# A nanobody against the strands of a YceI-like protein

The surface covered by this nanobody consisted of several neighbouring β-strands and their adjoining loops on a lipid/polyisoprenoid-binding YceI-like domain-containing protein. All structures and binding outcomes described here were computed rather than measured.

Target sequence: MRGESPRKGIILMSTPSTPTQTAVTTWNLDPVHSIAEFKVKHMMISNVKGQFTGISGVLELDEKQIVNSRVEATIDASTVQTRDAGRDTHLKSADFFDVEKYPALTFRSTRIKQAEEGELRVTGDLTIRGVTREVVFRVEGPTPPSKDPWGGTRIGLSASTKINRKDFGLNWNSALEAGGILVGDEVGITLDVEFIKA

Starting nanobody: DVQLVESGGGLVQPGGSLRLSCAASESNFSAFAMAWYRQGPGEQRELVAVILASGRTTYADSVKGRFTISRDNAKNMVYLLMSNLRPEDTAVYYCNRLPGAPWGQGTQVTVSS

Folding the sequences together gives this model.
Amino acid sequence: MRGESPRKGIILMSTPSTPTQTAVTTWNLDPVHSIAEFKVKHMMISNVKGQFTGISGVLELDEKQIVNSRVEATIDASTVQTRDAGRDTHLKSADFFDVEKYPALTFRSTRIKQAEEGELRVTGDLTIRGVTREVVFRVEGPTPPSKDPWGGTRIGLSASTKINRKDFGLNWNSALEAGGILVGDEVGITLDVEFIKA
Amino acid sequence: DVQLVESGGGLVQPGGSLRLSCAASESNFSAFAMAWYRQGPGEQRELVAVILASGRTTYADSVKGRFTISRDNAKNMVYLLMSNLRPEDTAVYYCNRLPGAPWGQGTQVTVSS
Repeated sequence: MRGESPRKGIILMSTPSTPTQTAVTTWNLDPVHSIAEFKVKHMMISNVKGQFTGISGVLELDEKQIVNSRVEATIDASTVQTRDAGRDTHLKSADFFDVEKYPALTFRSTRIKQAEEGELRVTGDLTIRGVTREVVFRVEGPTPPSKDPWGGTRIGLSASTKINRKDFGLNWNSALEAGGILVGDEVGITLDVEFIKA
Repeated sequence: DVQLVESGGGLVQPGGSLRLSCAASESNFSAFAMAWYRQGPGEQRELVAVILASGRTTYADSVKGRFTISRDNAKNMVYLLMSNLRPEDTAVYYCNRLPGAPWGQGTQVTVSS
């Protein structure tokens, strides 16, 4: 009764698997060399600009198939700066970002498409003040990897989009109108970021 | 992927204290904000406390002055020290990162006399 057949073909190794993600590398956003900026029209004649400096994030870069990459980012909303302390205080208040209740702005990519050479379209979920909306960023890069003086490897990205602030419940404008200031609904967003290979 | 494991819950009398722990299996732990949430019976999950990558903390009004969030990046741990517990703090407590990862099982906290 040696019916234990042999190395029977129950070894259904008939489908040897090759790992599909051997080209994926992990990169951490460098907050010191990264900035998120925004601009909005004031009285339709000039731009008011602001920035967030407290940004962090992780890029999972598929070096062979860049459209399979993923990115996640978080911004500390309390780091908003517009070069006017009164405006910065108001932007942090419950009238606007409400940073005590919603301390983070977040982004998670859901789809990446190649547009033109060197340009990607990154679609994902942007959350501001607890409201999530799908947005599309136009992204230039990543740059070719470069060594830094500390033995690390760095890449750079630039990204831009436009949003309507009212889609996120950022509806406040009445005090600006009372002060003779009218602020538009369209917000231009620009990011310049560096990632360090993990 | 990221796994989040909560522990430290239990039964405690009003006015008591508990320390919750969250172990994260993520190698980039220090790059993310971490948060505690809770969900009471028949309620929606609500944010309780956040600790940002910078170390800045924020709290829901209902727990300010009673709860303290902290993190240990070397151990990939997040903590919630809960003091002066009240019956309305009874809930399943969950940790997560921002942006969110799949939820863990949570840890039950029951405050009853």

Residues were numbered sequentially along each chain, without an antibody numbering scheme. In the starting model, the binder's CDR1 lay against target Asn28, Ser56 and Val58. CDR2 covered target Asp76, Ser78 and Pro103, while CDR3 reached Glu72, Thr74, Thr106 and Arg108. Each mutant was built from the running best and compared with it.

## Arg56 and the CDR3 loop

The mutant R56L+L98I was predicted to bind far worse than the starting design, which was retained. Binder Arg56 had formed a salt bridge with target Asp76 and a hydrogen bond to Ser78, while the backbone of binder Leu98 had bonded to target Thr74. The mutant could not be placed reliably on the target. Leucine cannot reproduce arginine's polar contacts, but either replacement might have been responsible.

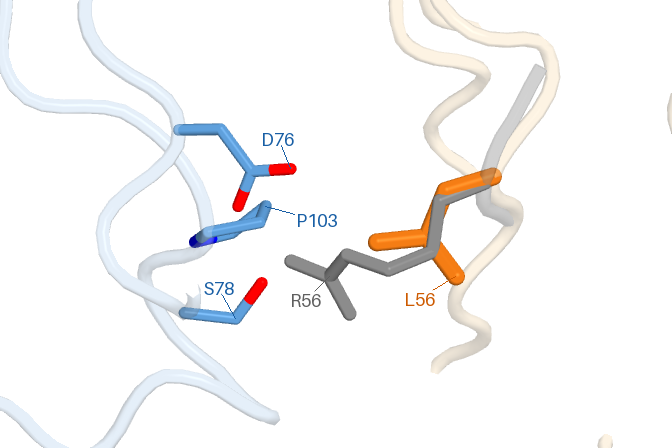
R56L, overlaid on the earlier pose near target Asp76, Ser78 and Pro103, with the old side chain gray, the new one orange and target residues blue. Here and below, any dashes link polar atoms that lie close in one sampled model; the text counts only contacts that most of the models share.

L98Y scored far above the starting design and became the running best. Where leucine had offered a backbone hydrogen bond to target Thr74, tyrosine packed against target Pro103 and Ala104, and its backbone bonded to Arg108. Nearby, binder Leu52 gained contact with target Pro103 and binder Gly100 lost its bond to Arg108. Binder Asn28 switched its hydrogen bond from target Asn28 to Glu60. Fuller coverage of the nonpolar proline and alanine plausibly contributed to the gain.

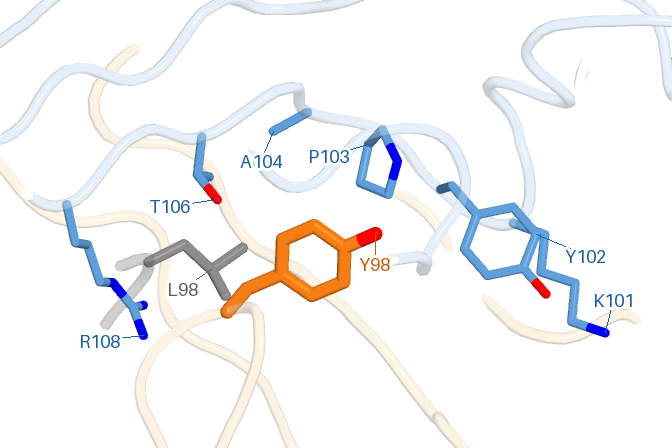
L98Y beside target Pro103, Ala104, Thr106 and Arg108.

Y98I was far inferior by the score and was dropped. No dependable binding arrangement emerged to replace the tyrosine's contacts with target Pro103, Ala104 and Arg108. Isoleucine branches next to the backbone, unlike leucine or tyrosine, and may have strained a loop that bound through its main chain. Its presence could also have been enough to explain the first mutant.

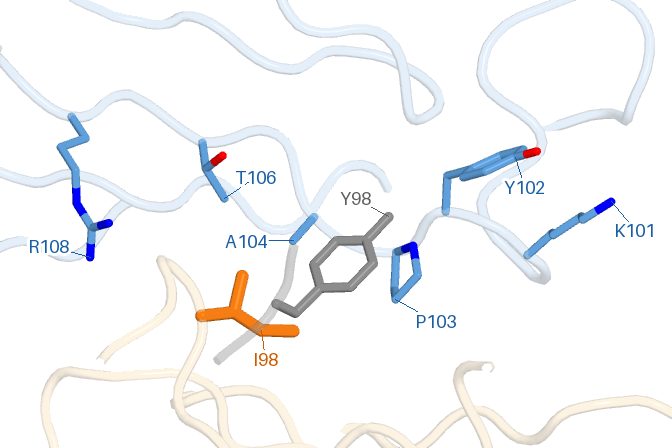
Y98I with target Pro103, Ala104 and Arg108.

With R97H+Y98Q, the nanobody was expected to be a much weaker binder, so the running best stood. Binder Arg97 had formed a salt bridge with target Glu72, despite lying near the like charge of Arg108. Histidine is shorter and mostly neutral, making it an unlikely substitute in that pair. The ring at binder position 98 was removed too, and the uncertain pose left the two effects unresolved.

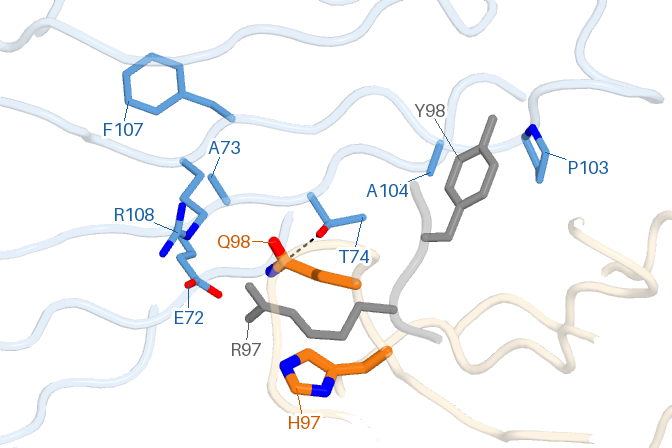
R97H+Y98Q among target Glu72, Thr74, Pro103, Ala104 and Arg108.

Y59S scored about level with the running best and was not adopted. Both tyrosine and serine at this CDR2 position only grazed target Glu100, consistent with a peripheral role. The hydrogen bond from binder Asn28 to target Glu60 also disappeared, at no evident cost.

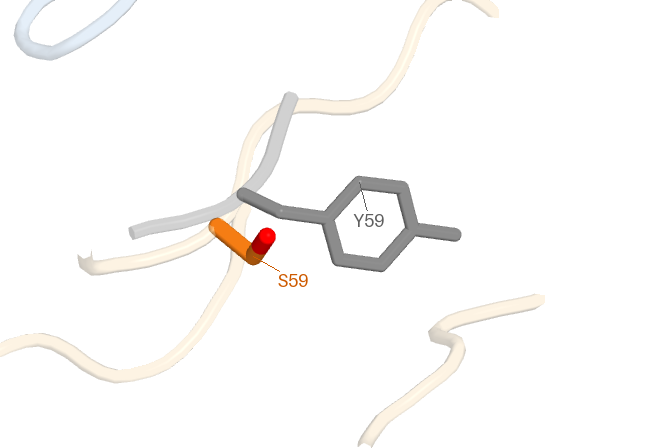
Y59S, with no target residue near enough to be drawn.

R56E+Y98N scored far below the running best and was discarded. Binder Arg56 had engaged target Asp76, Ser78 and the backbone of Pro103, and glutamate would have brought a negative charge toward the aspartate. Asparagine, meanwhile, offered less packing surface than binder Tyr98. Both were plausible liabilities, but there was no trustworthy pose in which to examine them.

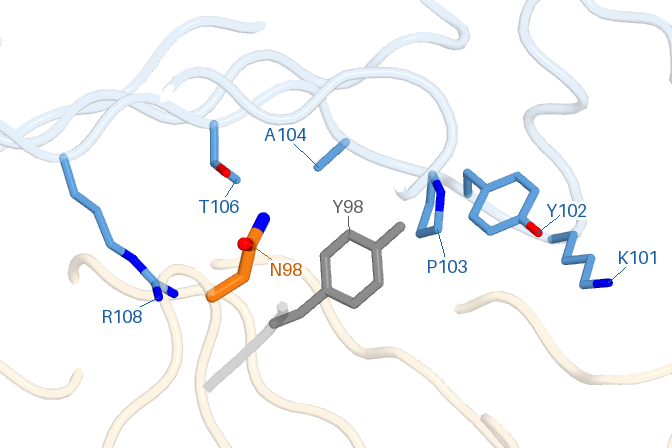
Y98N overlaid on the earlier pose, near target Pro103, Ala104 and Arg108.

For Y98P, predicted binding was far worse, and tyrosine was kept. The earlier packing on target Pro103 and Ala104 and backbone bond to Arg108 gave way to an ill-defined complex. Proline lacks an amide hydrogen and restricts the main chain, so, like isoleucine, it may have prevented CDR3 from lying properly along the target.

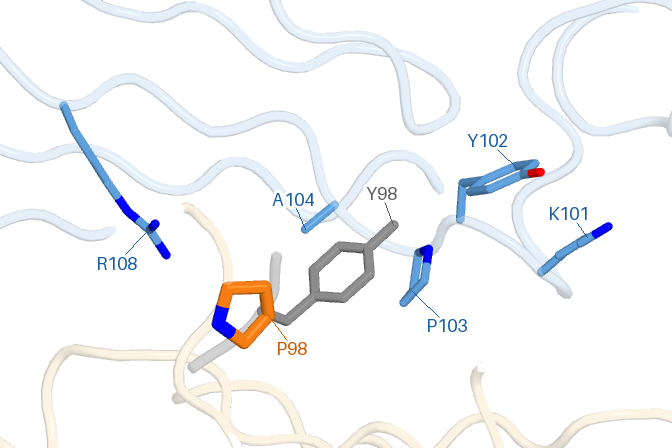
Y98P overlaid on the earlier pose, beside target Pro103, Ala104 and Arg108.

## The CDR2 face over Asp76 and Pro103

V50Y was far inferior by the score and was set aside. Binder Val50 had rested on target Pro103. Tyrosine touched both Pro103 and Ala104, but the nanobody adopted a different pose. The larger ring probably did not fit the original arrangement, illustrating how an added local contact can accompany a poorer interface overall.

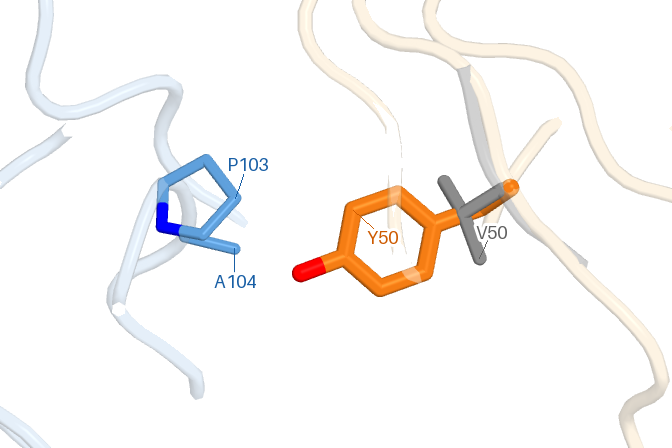
V50Y beside target Pro103 and Ala104, with the old binder overlaid on the new pose.

The mutant A31T+L52N was expected to bind much more weakly, leaving the running best unchanged. Binder Ala31 in CDR1 had only brushed target Ser56 and Val58, whereas binder Leu52 had packed against Asp76 and Pro103. The modelling did not settle on a convincing complex. Loss of nonpolar surface at 52 or added bulk at 31 could each have contributed.

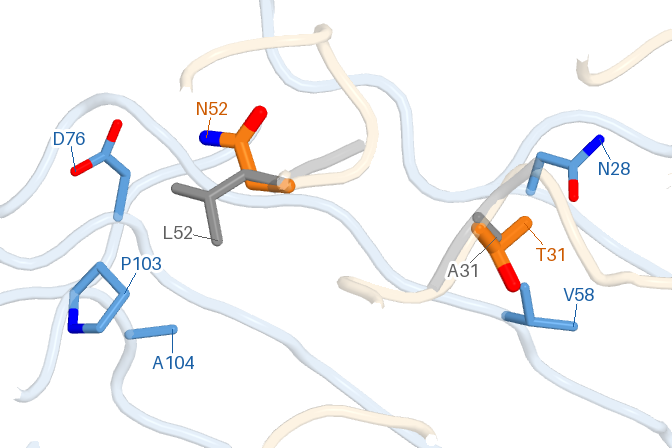
A31T+L52N overlaid on the earlier pose, with target Asn28, Val58, Asp76 and Pro103.

S54V+Y98D also scored far below the running best and went no further. Binder Ser54 had made only marginal contact with target Asp76. Aspartate at binder position 98 would have set a charge, costly to strip of water, against the nonpolar target Pro103 and Ala104. That seemed the likelier problem, although the pose was unreliable and valine was never tested alone.

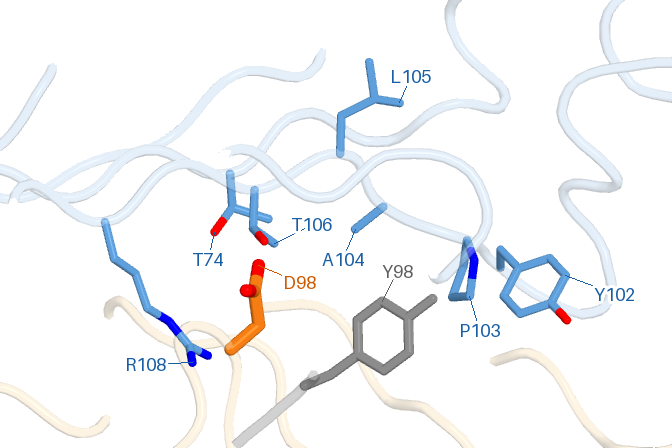
Y98D overlaid on the earlier pose, near target Thr74, Pro103, Ala104 and Arg108.

L52K was predicted to bind far worse, and leucine stayed. Leucine had packed on target Asp76 and Pro103, while the lysine mutant had no well-defined placement. A nearby aspartate might seem to invite lysine, but Asp76 was already paired with binder Arg56. Position 52 appeared to need nonpolar packing more than another positive charge.

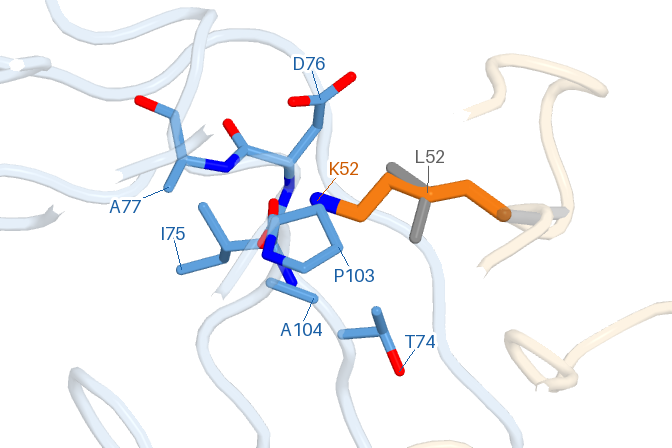
L52K overlaid on the earlier pose, with target Thr74, Asp76, Pro103 and Ala104.

## The Gly54–Ser56 strand and surrounding contacts

N28S+A53Y was superior by the score and became the running best. Binder Ser28 kept asparagine's contact with target Val58 but lost the hydrogen bond to Glu60. In CDR2, Ala53 had scarcely reached target Ser56, whereas tyrosine lay across Ile55, Ser56 and Thr74 and bonded to the backbone of Gly54 and Ile55. The new coverage suggested a benefit from the ring, though the replacements were not separated.

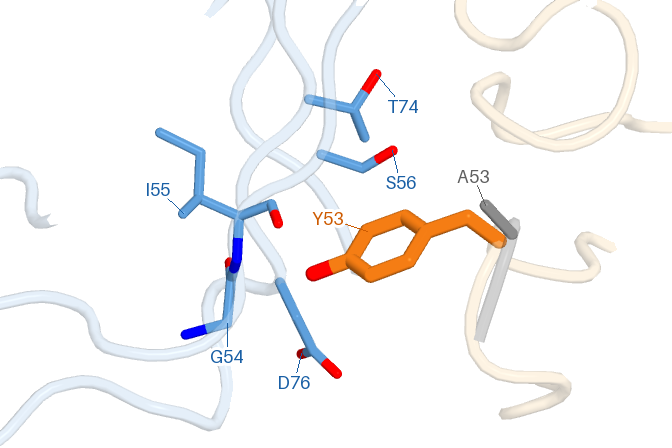
A53Y against target Gly54, Ile55, Ser56 and Thr74.

T58N scored below the running best and was not kept. Asparagine preserved binder Thr58's packing against target Pro103 and added hydrogen bonds to the backbone of target Val99 and Glu100. These contacts did not explain the decline.

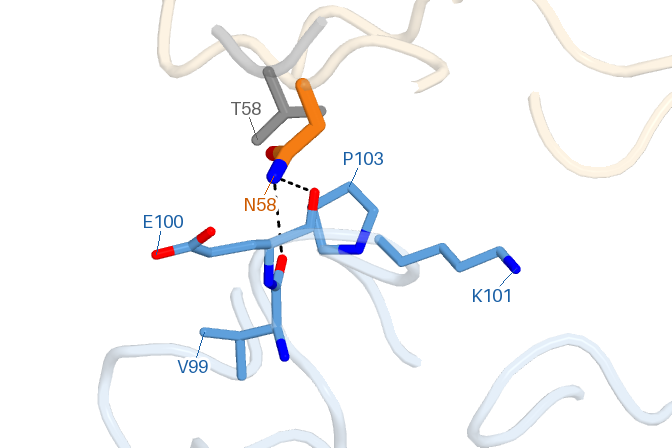
T58N near target Val99, Glu100 and Pro103.

A31G+P99S was expected to be a much weaker binder and was rejected. Glycine retained binder Ala31's backbone bond to target Ser56. Serine retained binder Pro99's contact with target Thr106 and backbone bond to Arg108, but no longer reached Thr127. Elsewhere, binder Ser28 left target Val58, and binder Tyr53 lost its hydrogen bonds. Both replacements allow more backbone freedom, so looser loops were a possible cause.

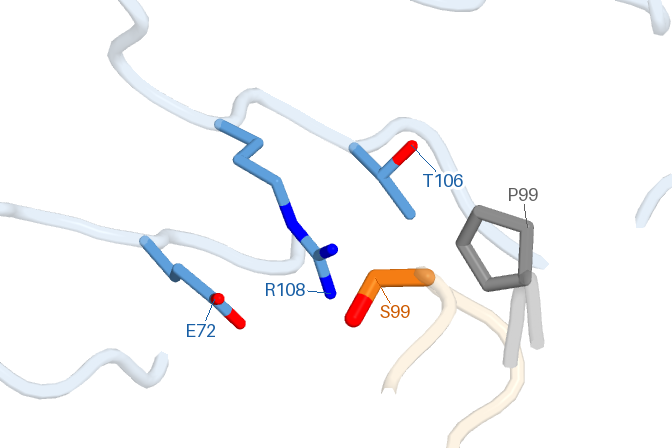
P99S with target Glu72, Thr106 and Arg108, the old binder overlaid on the new pose.

Y53F was predicted to bind better and took over as the running best. Removing the hydroxyl eliminated the bonds to the backbone of target Gly54 and Ile55, yet the ring packed across Gly54, Ile55, Ser56 and Thr74. Binder Arg56 also gained packing against target Pro103. The value of position 53 therefore seemed to lie in its flat, nonpolar surface, with the hydroxyl's bonds perhaps not repaying the cost of displacing water.

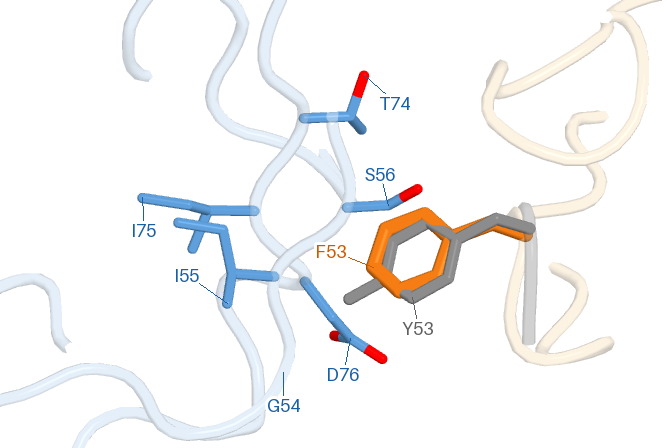
Y53F over target Gly54, Ile55, Ser56 and Thr74.

## CDR2 side chains and their CDR3 neighbours

The mutant L52F+Y98Q scored above the running best and replaced it. Binder Phe52 kept leucine's contacts with target Asp76 and Pro103 and extended to Ala104. Binder Gln98 still touched target Ala104 but gave up Pro103, and its backbone bond moved from Arg108 to Thr74. In the binder's framework, Leu47 met target Pro103 and Lys64 formed a salt bridge with Glu100, although Asp61 also approached that negative charge. Binder Arg56 lost its contacts with target Pro103.

The ring at 52 may have taken over some of the packing previously supplied by Tyr98, but neither replacement could be credited alone. Glutamine was evidently acceptable in this setting, which cast more suspicion on histidine in the earlier R97H+Y98Q mutant.

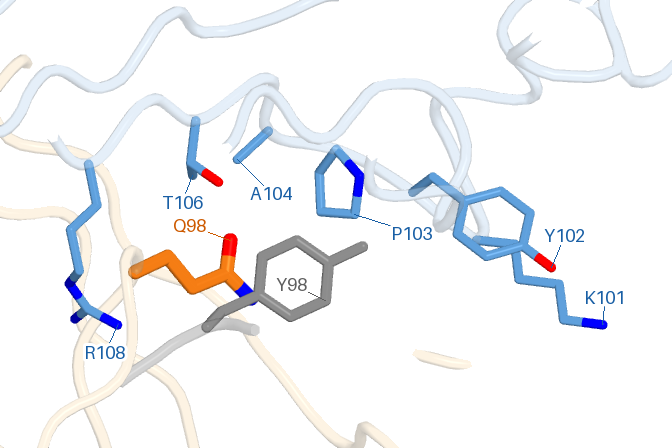
Y98Q beside target Pro103, Ala104, Thr106 and Arg108.

F53K was far inferior by the score, and phenylalanine remained. Lysine kept contact with target Ser56 but abandoned Gly54, Ile55 and Thr74, instead touching Pro31 and bonding to the backbone of Leu29. A flexible, charged chain apparently could not replace the broad coverage of a ring.

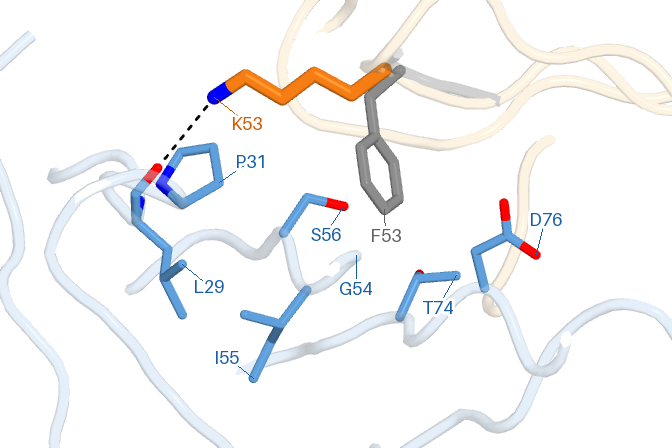
F53K with target Leu29, Pro31, Gly54, Ile55, Ser56 and Thr74.

R97Y was predicted to bind far worse and was not carried forward. The salt bridge to target Glu72 was reduced to a glancing contact, and binder Val50 lost its packing on target Pro103. Removing the positive charge near target Arg108 did not compensate, suggesting that the pairing with Glu72 outweighed that repulsion.

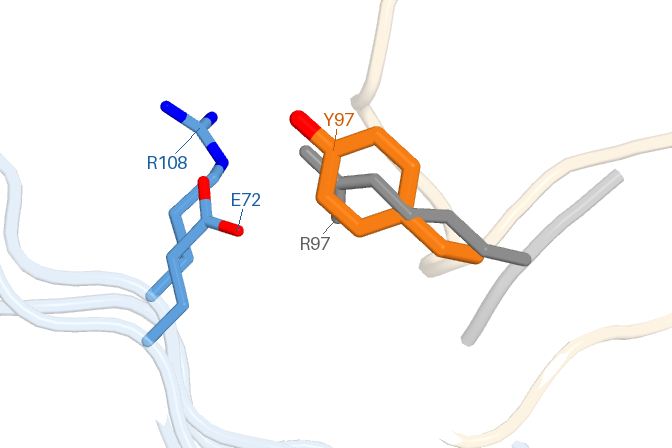
R97Y near target Glu72 and Arg108.

## The assembled interface

The best design overall carried N28S+L52F+A53F+L98Q. It scored far above the starting nanobody, and its interface was modelled with confidence.

Final nanobody: DVQLVESGGGLVQPGGSLRLSCAASESSFSAFAMAWYRQGPGEQRELVAVIFFSGRTTYADSVKGRFTISRDNAKNMVYLLMSNLRPEDTAVYYCNRQPGAPWGQGTQVTVSS

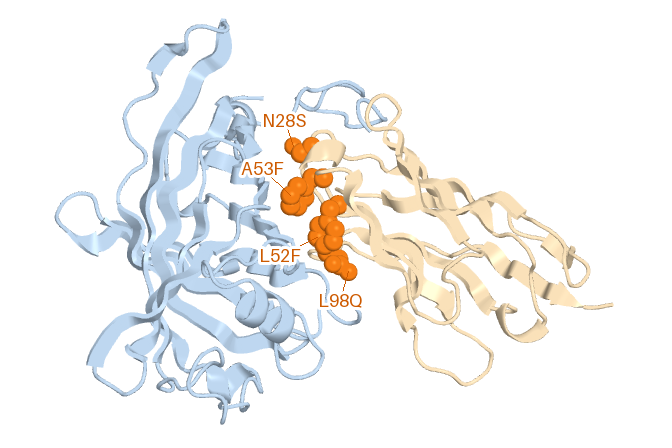
The final complex, with the target pale blue, the binder pale orange and side chains that differ from the start shown as orange spheres.

The predictions favored nonpolar coverage of two target patches. The surface formed by Gly54, Ile55, Ser56 and Thr74 suited an aromatic ring at binder position 53, preferably phenylalanine. Target Pro103 and Ala104 suited a ring from the binder, either Tyr98 alongside Leu52 or Phe52 alongside Gln98, with the compact Val50 and Thr58 resting on the proline.

The favored designs also kept two binder arginines: Arg97 opposite target Glu72, and Arg56 opposite Asp76 and Ser78. The evidence was firmer for Arg97, since Arg56 was never replaced alone. Backbone hydrogen bonds from CDR1 and CDR3 accompanied these contacts, and binder Ala31 and Pro99 were best retained, although their separate roles remained unknown.

On the binder, the predictions argued against lysine at 52 or 53, tyrosine at 50 or 97, asparagine at 58, and isoleucine or proline at 98. Extra hydrogen bonds were no guarantee of better predicted binding on this target, which favored well-fitted rings with its salt bridges left intact.